# Mutating a minibinder against a TetR family regulator

The target was a TetR family transcriptional regulator from Bacteroidota.

Target sequence: MRFNKLTFSHRKSIYCKILRAALLISKKSGWSSVSMRKIAEAIGYTPPVIYEYFENKAALLLGLTRYGFVVLSGELMQARSASAVPKQQLLLMCKAYWDFASDEPELYRLMFGVGTTRSDPNGLEKASAKIDSLFCEVIGDLPLAPYYTCWSVLHGLIAIKLIGKSLPWKISEQIFAKAVSDFTNVLVKN

Starting minibinder: DEDDDDELERLVAEANNPFGPKYRFLLAALGGFDDDDDDDDDDDFSFAARANFSSSELRELMREFRAKRREKYMVIFDEYFRRR

Predicted complex (target, then binder):
Amino acid sequence: MRFNKLTFSHRKSIYCKILRAALLISKKSGWSSVSMRKIAEAIGYTPPVIYEYFENKAALLLGLTRYGFVVLSGELMQARSASAVPKQQLLLMCKAYWDFASDEPELYRLMFGVGTTRSDPNGLEKASAKIDSLFCEVIGDLPLAPYYTCWSVLHGLIAIKLIGKSLPWKISEQIFAKAVSDFTNVLVKN
Amino acid sequence: DEDDDDELERLVAEANNPFGPKYRFLLAALGGFDDDDDDDDDDDFSFAARANFSSSELRELMREFRAKRREKYMVIFDEYFRRR
Repeated sequence: MRFNKLTFSHRKSIYCKILRAALLISKKSGWSSVSMRKIAEAIGYTPPVIYEYFENKAALLLGLTRYGFVVLSGELMQARSASAVPKQQLLLMCKAYWDFASDEPELYRLMFGVGTTRSDPNGLEKASAKIDSLFCEVIGDLPLAPYYTCWSVLHGLIAIKLIGKSLPWKISEQIFAKAVSDFTNVLVKN
Repeated sequence: DEDDDDELERLVAEANNPFGPKYRFLLAALGGFDDDDDDDDDDDFSFAARANFSSSELRELMREFRAKRREKYMVIFDEYFRRR
């Protein structure tokens, strides 16, 4: 496969147009406002065209959730690749995690069930396990407690922000950065 | 399964290549969150200073870079993952 071919396919893909429209609608009005008809209207098609790609709304939301995990996994891998030093790898991965949730808050809600019902949790086990393994590869092979402590802080701060606590994103980012700095000094050895 | 994880790693590496050096430069310049004080031994921080970018300009460039990369991930997802 080639990037030129992928780029050309992206320009023509109705599937990608559907995903973009669903994400845009969710950002404006929440996931309850996403419908096959509204997506069709947004991209200049009729509902039967949308149903060629997704059997129903639940299938669309599962597809979006799986897309979200692919993106997050890719961005964590890129962040890790920016350094060879485990402490810096963890720092950069935590920043990438925060940036993803900040840029795509509605997608994050959908992926982790923050203020909305999670799509099919059994169908997501492999995707979420990839996130876990990326962090565990950096933190080490010790008991999972260090990883779950790190993830609990990351997710907890994001989830608190998303459920309506009224901290500005800049202040929330400062709190997150402090928490990550403290954890990297404790969790990662040389 | 394991083949899917290997495929994801390959596709991410391929997608990263056009943006990899620039993205890594910008990410290092920000030093994670606010750790742009960078230890005195780290020369990578100096690239941001030489480029004359403010902290807010770097954050905007990174946001735009991430948005473009996510479009590539959407194409990858359509081609390789949506049926799984």

All structures and binding outcomes here were computed, and none was measured in an experiment.

## 1. Arginine 70 to tyrosine

With R to Y at position 70 of the binder, predicted binding held about steady, and the parent sequence was kept. The arginine, on helix 4, had formed salt bridges with target E75 and D103. Tyrosine gave these up but stayed against target V71 and hydrogen-bonded to D103, while binder Y73 gained a hydrogen bond to target E75. The new bonds may have offset the lost charge pairing.

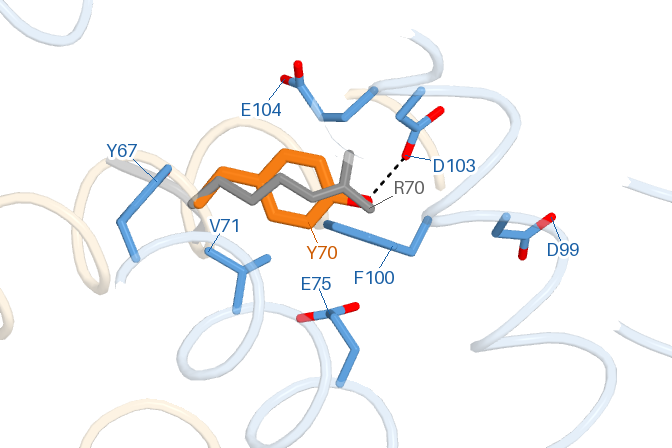
R to Y at position 70, with the old side chain gray, the new one orange, and target residues including V71, E75 and D103 blue. In every panel, a dashed line is a polar contact in that particular model; the text goes by what most predictions agree on, which may be fewer bonds.

## 2. Arginine 66 to phenylalanine

The verdict on R to F at position 66 was sharply reduced predicted binding. One turn before position 70, this arginine had paired with the target's acidic D99 and D103. The mutant could not be placed reliably, plausibly because a phenyl ring offers carboxylates neither a countercharge nor a hydrogen bond.

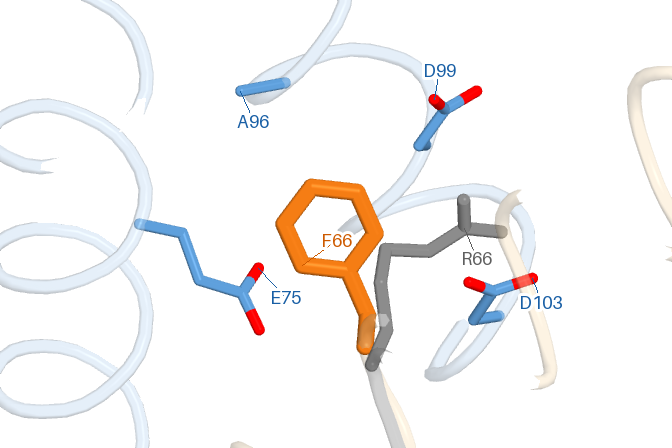
R to F at position 66, with target E75, A96, D99 and D103.

## 3. Arginine 63 to serine

R to S at position 63 was modelled as strongly affinity-reducing. The arginine had only grazed target D103, yet the mutant had no dependable binding mode. Positive charge near the acidic patch may have mattered, but so slight a contact did not explain the loss.

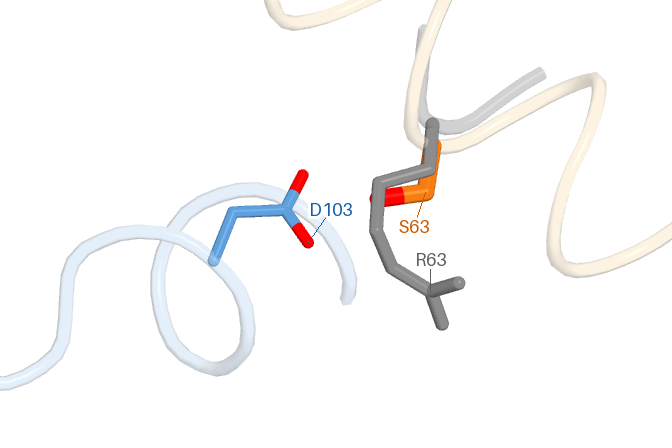
R to S at position 63, with target D103.

## 4. Aspartate 78 to arginine

Following D to R at position 78, computed binding fell steeply. Late in helix 4, the aspartate had hydrogen-bonded to target S13 and nestled against Y15 and C16. With arginine, the binder's placement became uncertain, which suggested that a long, cationic side chain did not fit this site.

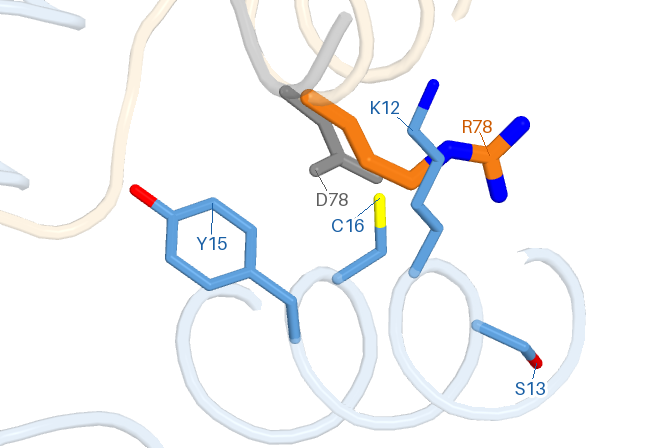
D to R at position 78, with target K12, S13, Y15 and C16.

## 5. Glutamate 71 to histidine

The expected effect of E to H at position 71 was much weaker binding. From helix 4, the glutamate had made a salt bridge with target R20 and a hydrogen bond with target H10. No convincing complex emerged for the mutant. Histidine, shorter and mostly neutral, was probably a poor partner for that arginine.

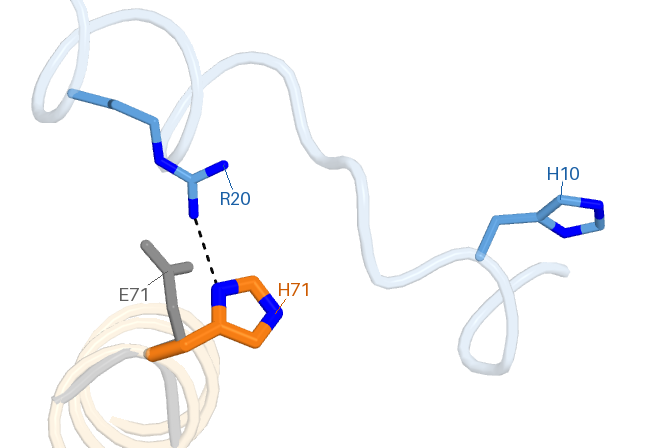
E to H at position 71, with target H10 and R20.

## 6. Arginine 69 to phenylalanine

With R to F at position 69, predicted binding worsened. The arginine had hydrogen-bonded to target Q78, which the ring merely brushed. Binder Y73 also lost its hydrogen bond to the target's G74 backbone. A new contact between binder F33 and target E173 apparently did not make up for these polar links.

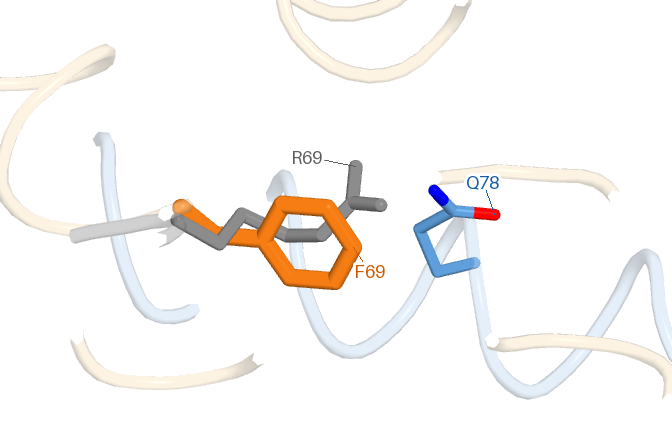
R to F at position 69, with target Q78.

## 7. Arginine 82 to aspartate

The computed verdict on R to D at position 82 was reduced binding. Near the end of helix 4, the arginine had rested on target Y15. The mutant's position was too uncertain to interpret, though a short carboxylate would likely suit an aromatic ring less well than a broad guanidinium group.

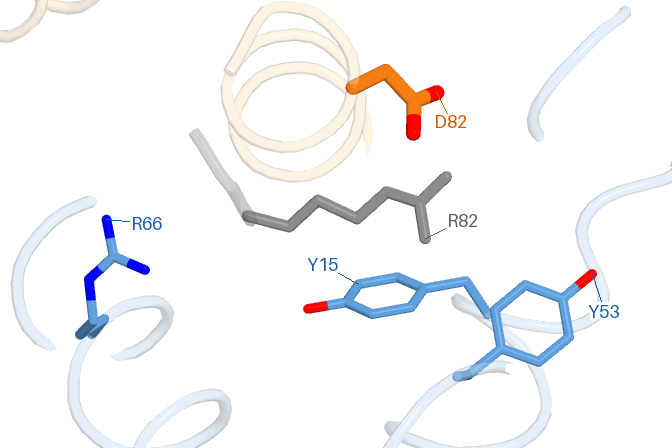
R to D at position 82, with the mutant overlaid on the parent's pose and target Y15, Y53 and R66 drawn.

## 8. Arginine 24 to alanine

R to A at position 24 was modelled as roughly affinity-neutral and was not carried forward. On helix 1, alanine touched target A82 just as arginine had, while a few packing contacts changed elsewhere. Neither length nor positive charge seemed necessary here.

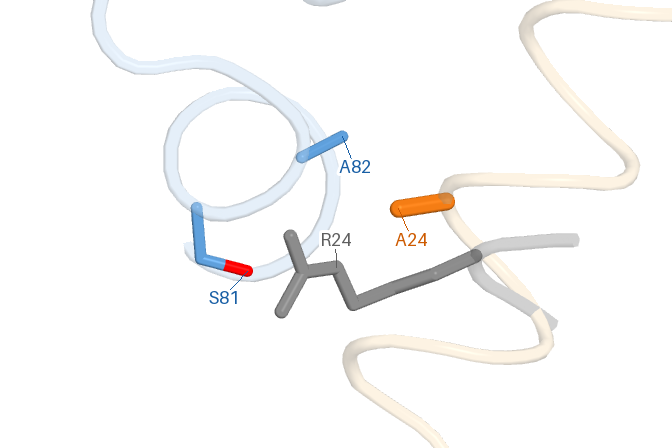
R to A at position 24, with target S81 and A82.

## 9. Arginine 82 to lysine

Following R to K at position 82, predicted binding was reduced. Lysine lost the contact with target Y15 and found no lasting replacement, and binder V12 and L27 came away from target G74 and L92, respectively. Since the charge was conserved, arginine's reach or flat head group was probably what mattered.

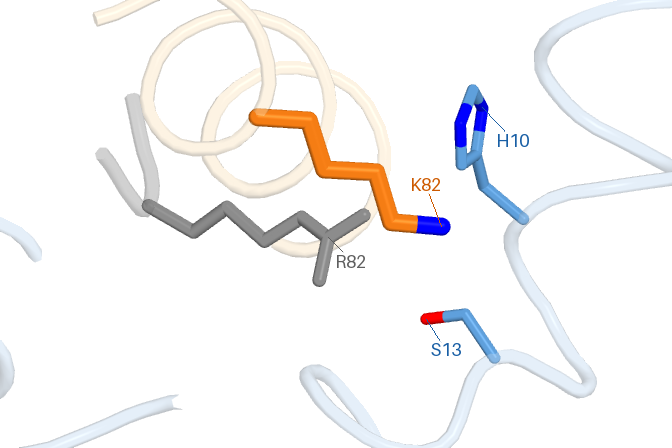
R to K at position 82, with the parent overlaid on the mutant's pose and target H10 and S13 drawn.

## 10. Aspartate 78 to asparagine

The expected effect of D to N at position 78 was much stronger binding, and this mutant became the parent sequence. Asparagine preserved the hydrogen bond to target S13 and the packing against Y15 and C16. The binder shifted, giving up some packing elsewhere, and its N16 on helix 1 gained hydrogen bonds to target Q78 and the G74 backbone.

Taken with the arginine mutant, this suggested a site suited to a compact, neutral polar group, which costs less to strip of water than a charged one. The local contacts were unchanged, however, so the gain may have come from the altered pose.

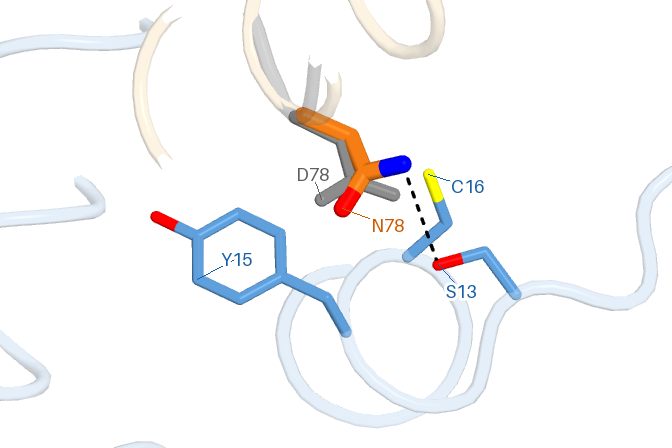
D to N at position 78, with target S13, Y15 and C16.

## 11. Glutamate 60 to asparagine

With E to N at position 60, made in the parent sequence now carrying N78, predicted binding worsened greatly. Neither residue at this helix 4 position held a consistent contact with the target. Even so, the binder moved: its R70 and Y73 lost packing against target E75, and its F77 left target Y15. The effect appeared indirect, and the contacts did not reveal its cause.

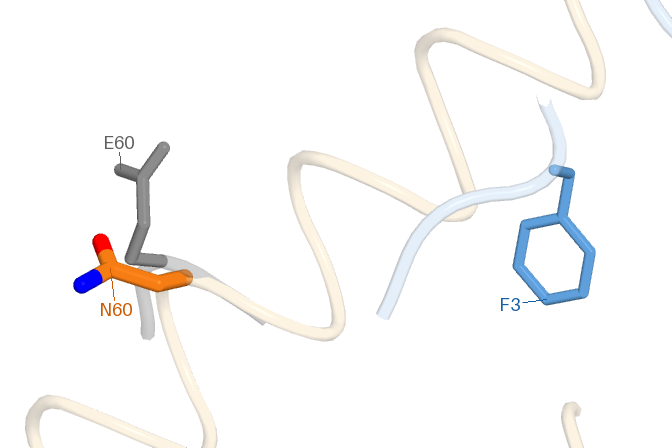
E to N at position 60, with target F3.

## 12. Asparagine 16 to glutamine

The verdict on N to Q at position 16 was a large drop in modelled binding. The asparagine had hydrogen-bonded to the target's G74 backbone and, through its own backbone, to target Q78. Glutamine still lay against Q78, but the hydrogen bonds vanished and the pose changed, drawing binder Y23 away from target A79 and A82. An extra methylene probably pushed the amide out of register.

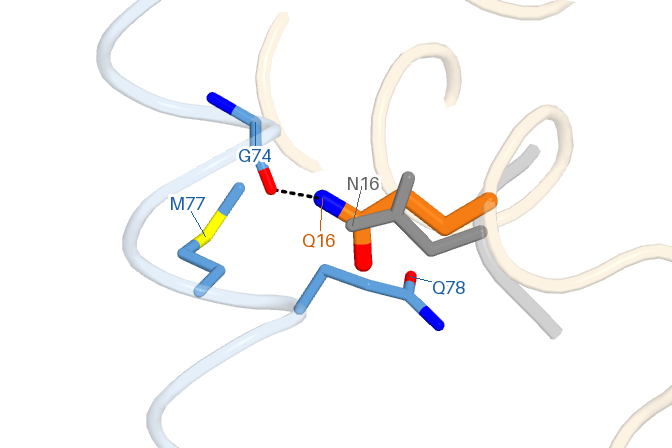
N to Q at position 16, with target G74, M77 and Q78.

## 13. Glutamate 9 to glutamine

E to Q at position 9 was predicted to be affinity-enhancing, and it joined N78 in the parent sequence. The glutamate, on helix 1, had formed a salt bridge with target K130. In a shifted pose, glutamine kept its packing against that lysine and hydrogen-bonded to target S73. Salt bridges to flexible lysines often contribute little, so the new bond may have been the better anchor.

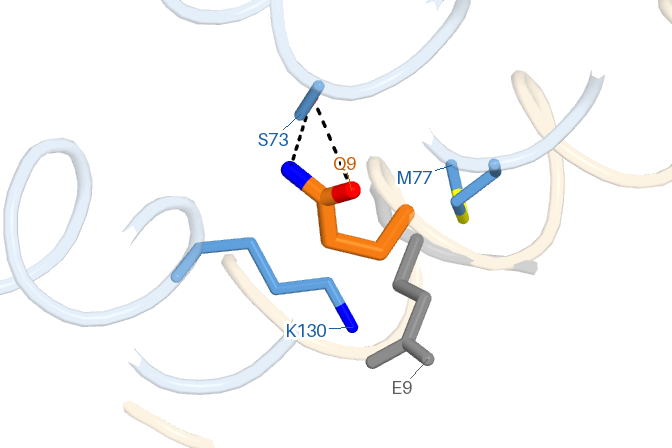
E to Q at position 9, with target S73, M77 and K130.

## 14. Phenylalanine 81 to arginine

Following F to R at position 81, computed binding was greatly reduced. The phenylalanine, late in helix 4, had made only glancing contact with target Y15, and the mutant settled into no trustworthy pose. That contact alone could not account for the result, although a charge might have been unwelcome near the apolar packing around Y15.

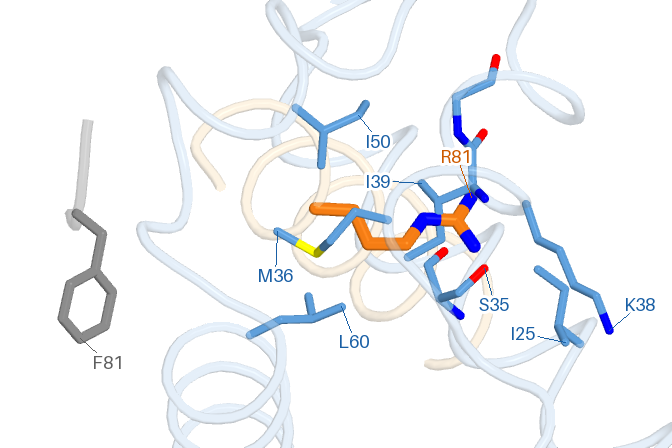
F to R at position 81, with the mutant overlaid on the parent's pose and target residues including M36, I39 and I50 drawn.

## 15. Arginine 24 to aspartate

The predicted effect of R to D at position 24 was much weaker binding. Aspartate retained the contact with target A82 and added a hydrogen bond to Q78, but the pose moved. Along helix 1, binder Q9 lost its bond to target S73, binder A13 left target M77, and the binder's N16 backbone released target Q78. Alanine had been tolerated in the earlier parent sequence, so the added carboxylate was a likelier cause than the missing arginine.

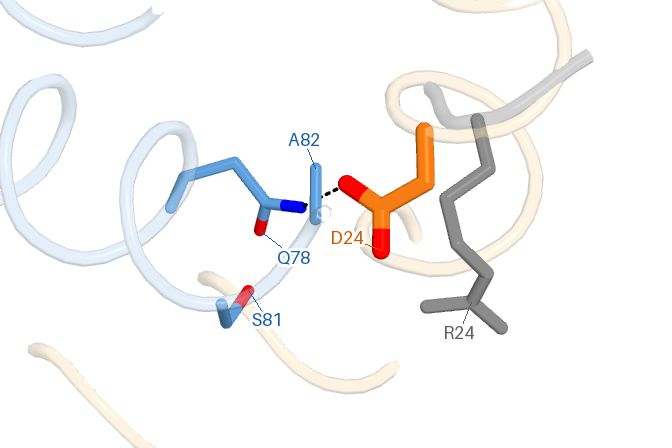
R to D at position 24, with target Q78, S81 and A82.

## 16. Arginine 82 to lysine, alongside Q9 and N78

With R to K at position 82 in the updated parent sequence, predicted binding worsened severely. Here the arginine had leaned on target H10 and hydrogen-bonded to it, whereas the lysine mutant could not be positioned with confidence. Its partner had changed, but the guanidinium again seemed to offer more than charge.

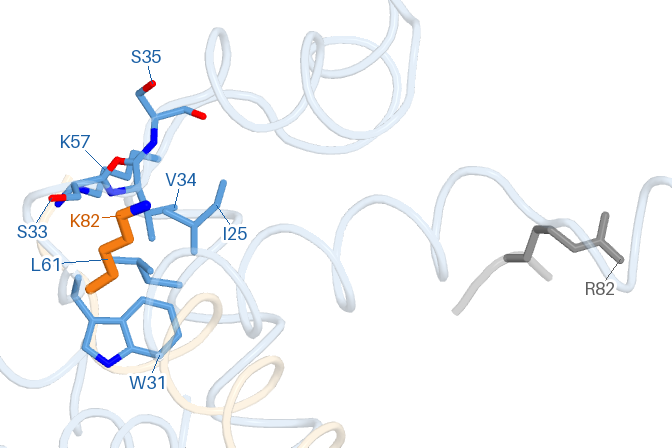
R to K at position 82, with the mutant overlaid on the parent's pose and target residues including W31, V34 and K57 drawn.

## The best design and what the target favored

The best design was mutant 13, which combined D to N at position 78 with E to Q at position 9. It was predicted to bind far better than the starting sequence, through a confidently modelled interface.

Final sequence: DEDDDDELQRLVAEANNPFGPKYRFLLAALGGFDDDDDDDDDDDFSFAARANFSSSELRELMREFRAKRREKYMVIFNEYFRRR

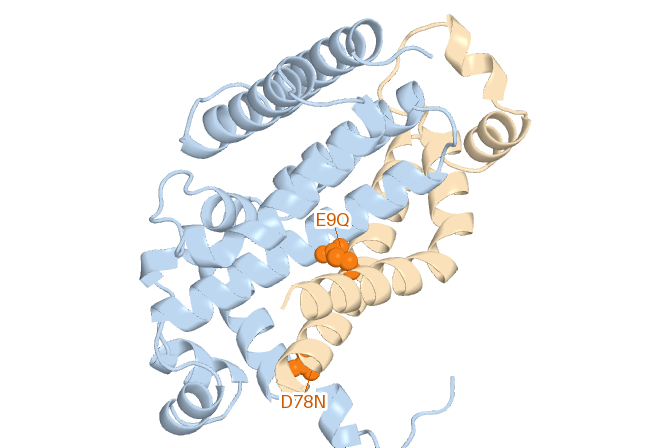
The whole final complex, with the target pale blue, the binder pale orange, and side chains that differ from the start as orange spheres.

The predictions favored a helix 4 with an apolar center flanked by matched polar groups. Binder M74 and F77, which were never mutated, packed against target L19 and Y67. Around them, the preferred binder residues were R66 for target D99 and D103, R69 for target E75 and Q78, E71 for target R20, a neutral N78 for target S13, and R82 for target H10. Position 70 accepted either arginine or tyrosine.

On helix 1, the predictions favored amides of suitable length: glutamine at position 9 for target S73, and asparagine at position 16 for the target's G74 backbone. Binder Y23, L27 and the loop residue F33 added packing that went untested, and position 24 tolerated alanine.

The models argued against phenylalanine at binder positions 66 and 69, histidine at 71, longer side chains at 16 and 78, aspartate at 24, and aspartate or even lysine at 82. They also favored keeping binder E60, R63 and F81, where having little or no contact with the target did not make a residue safe to change.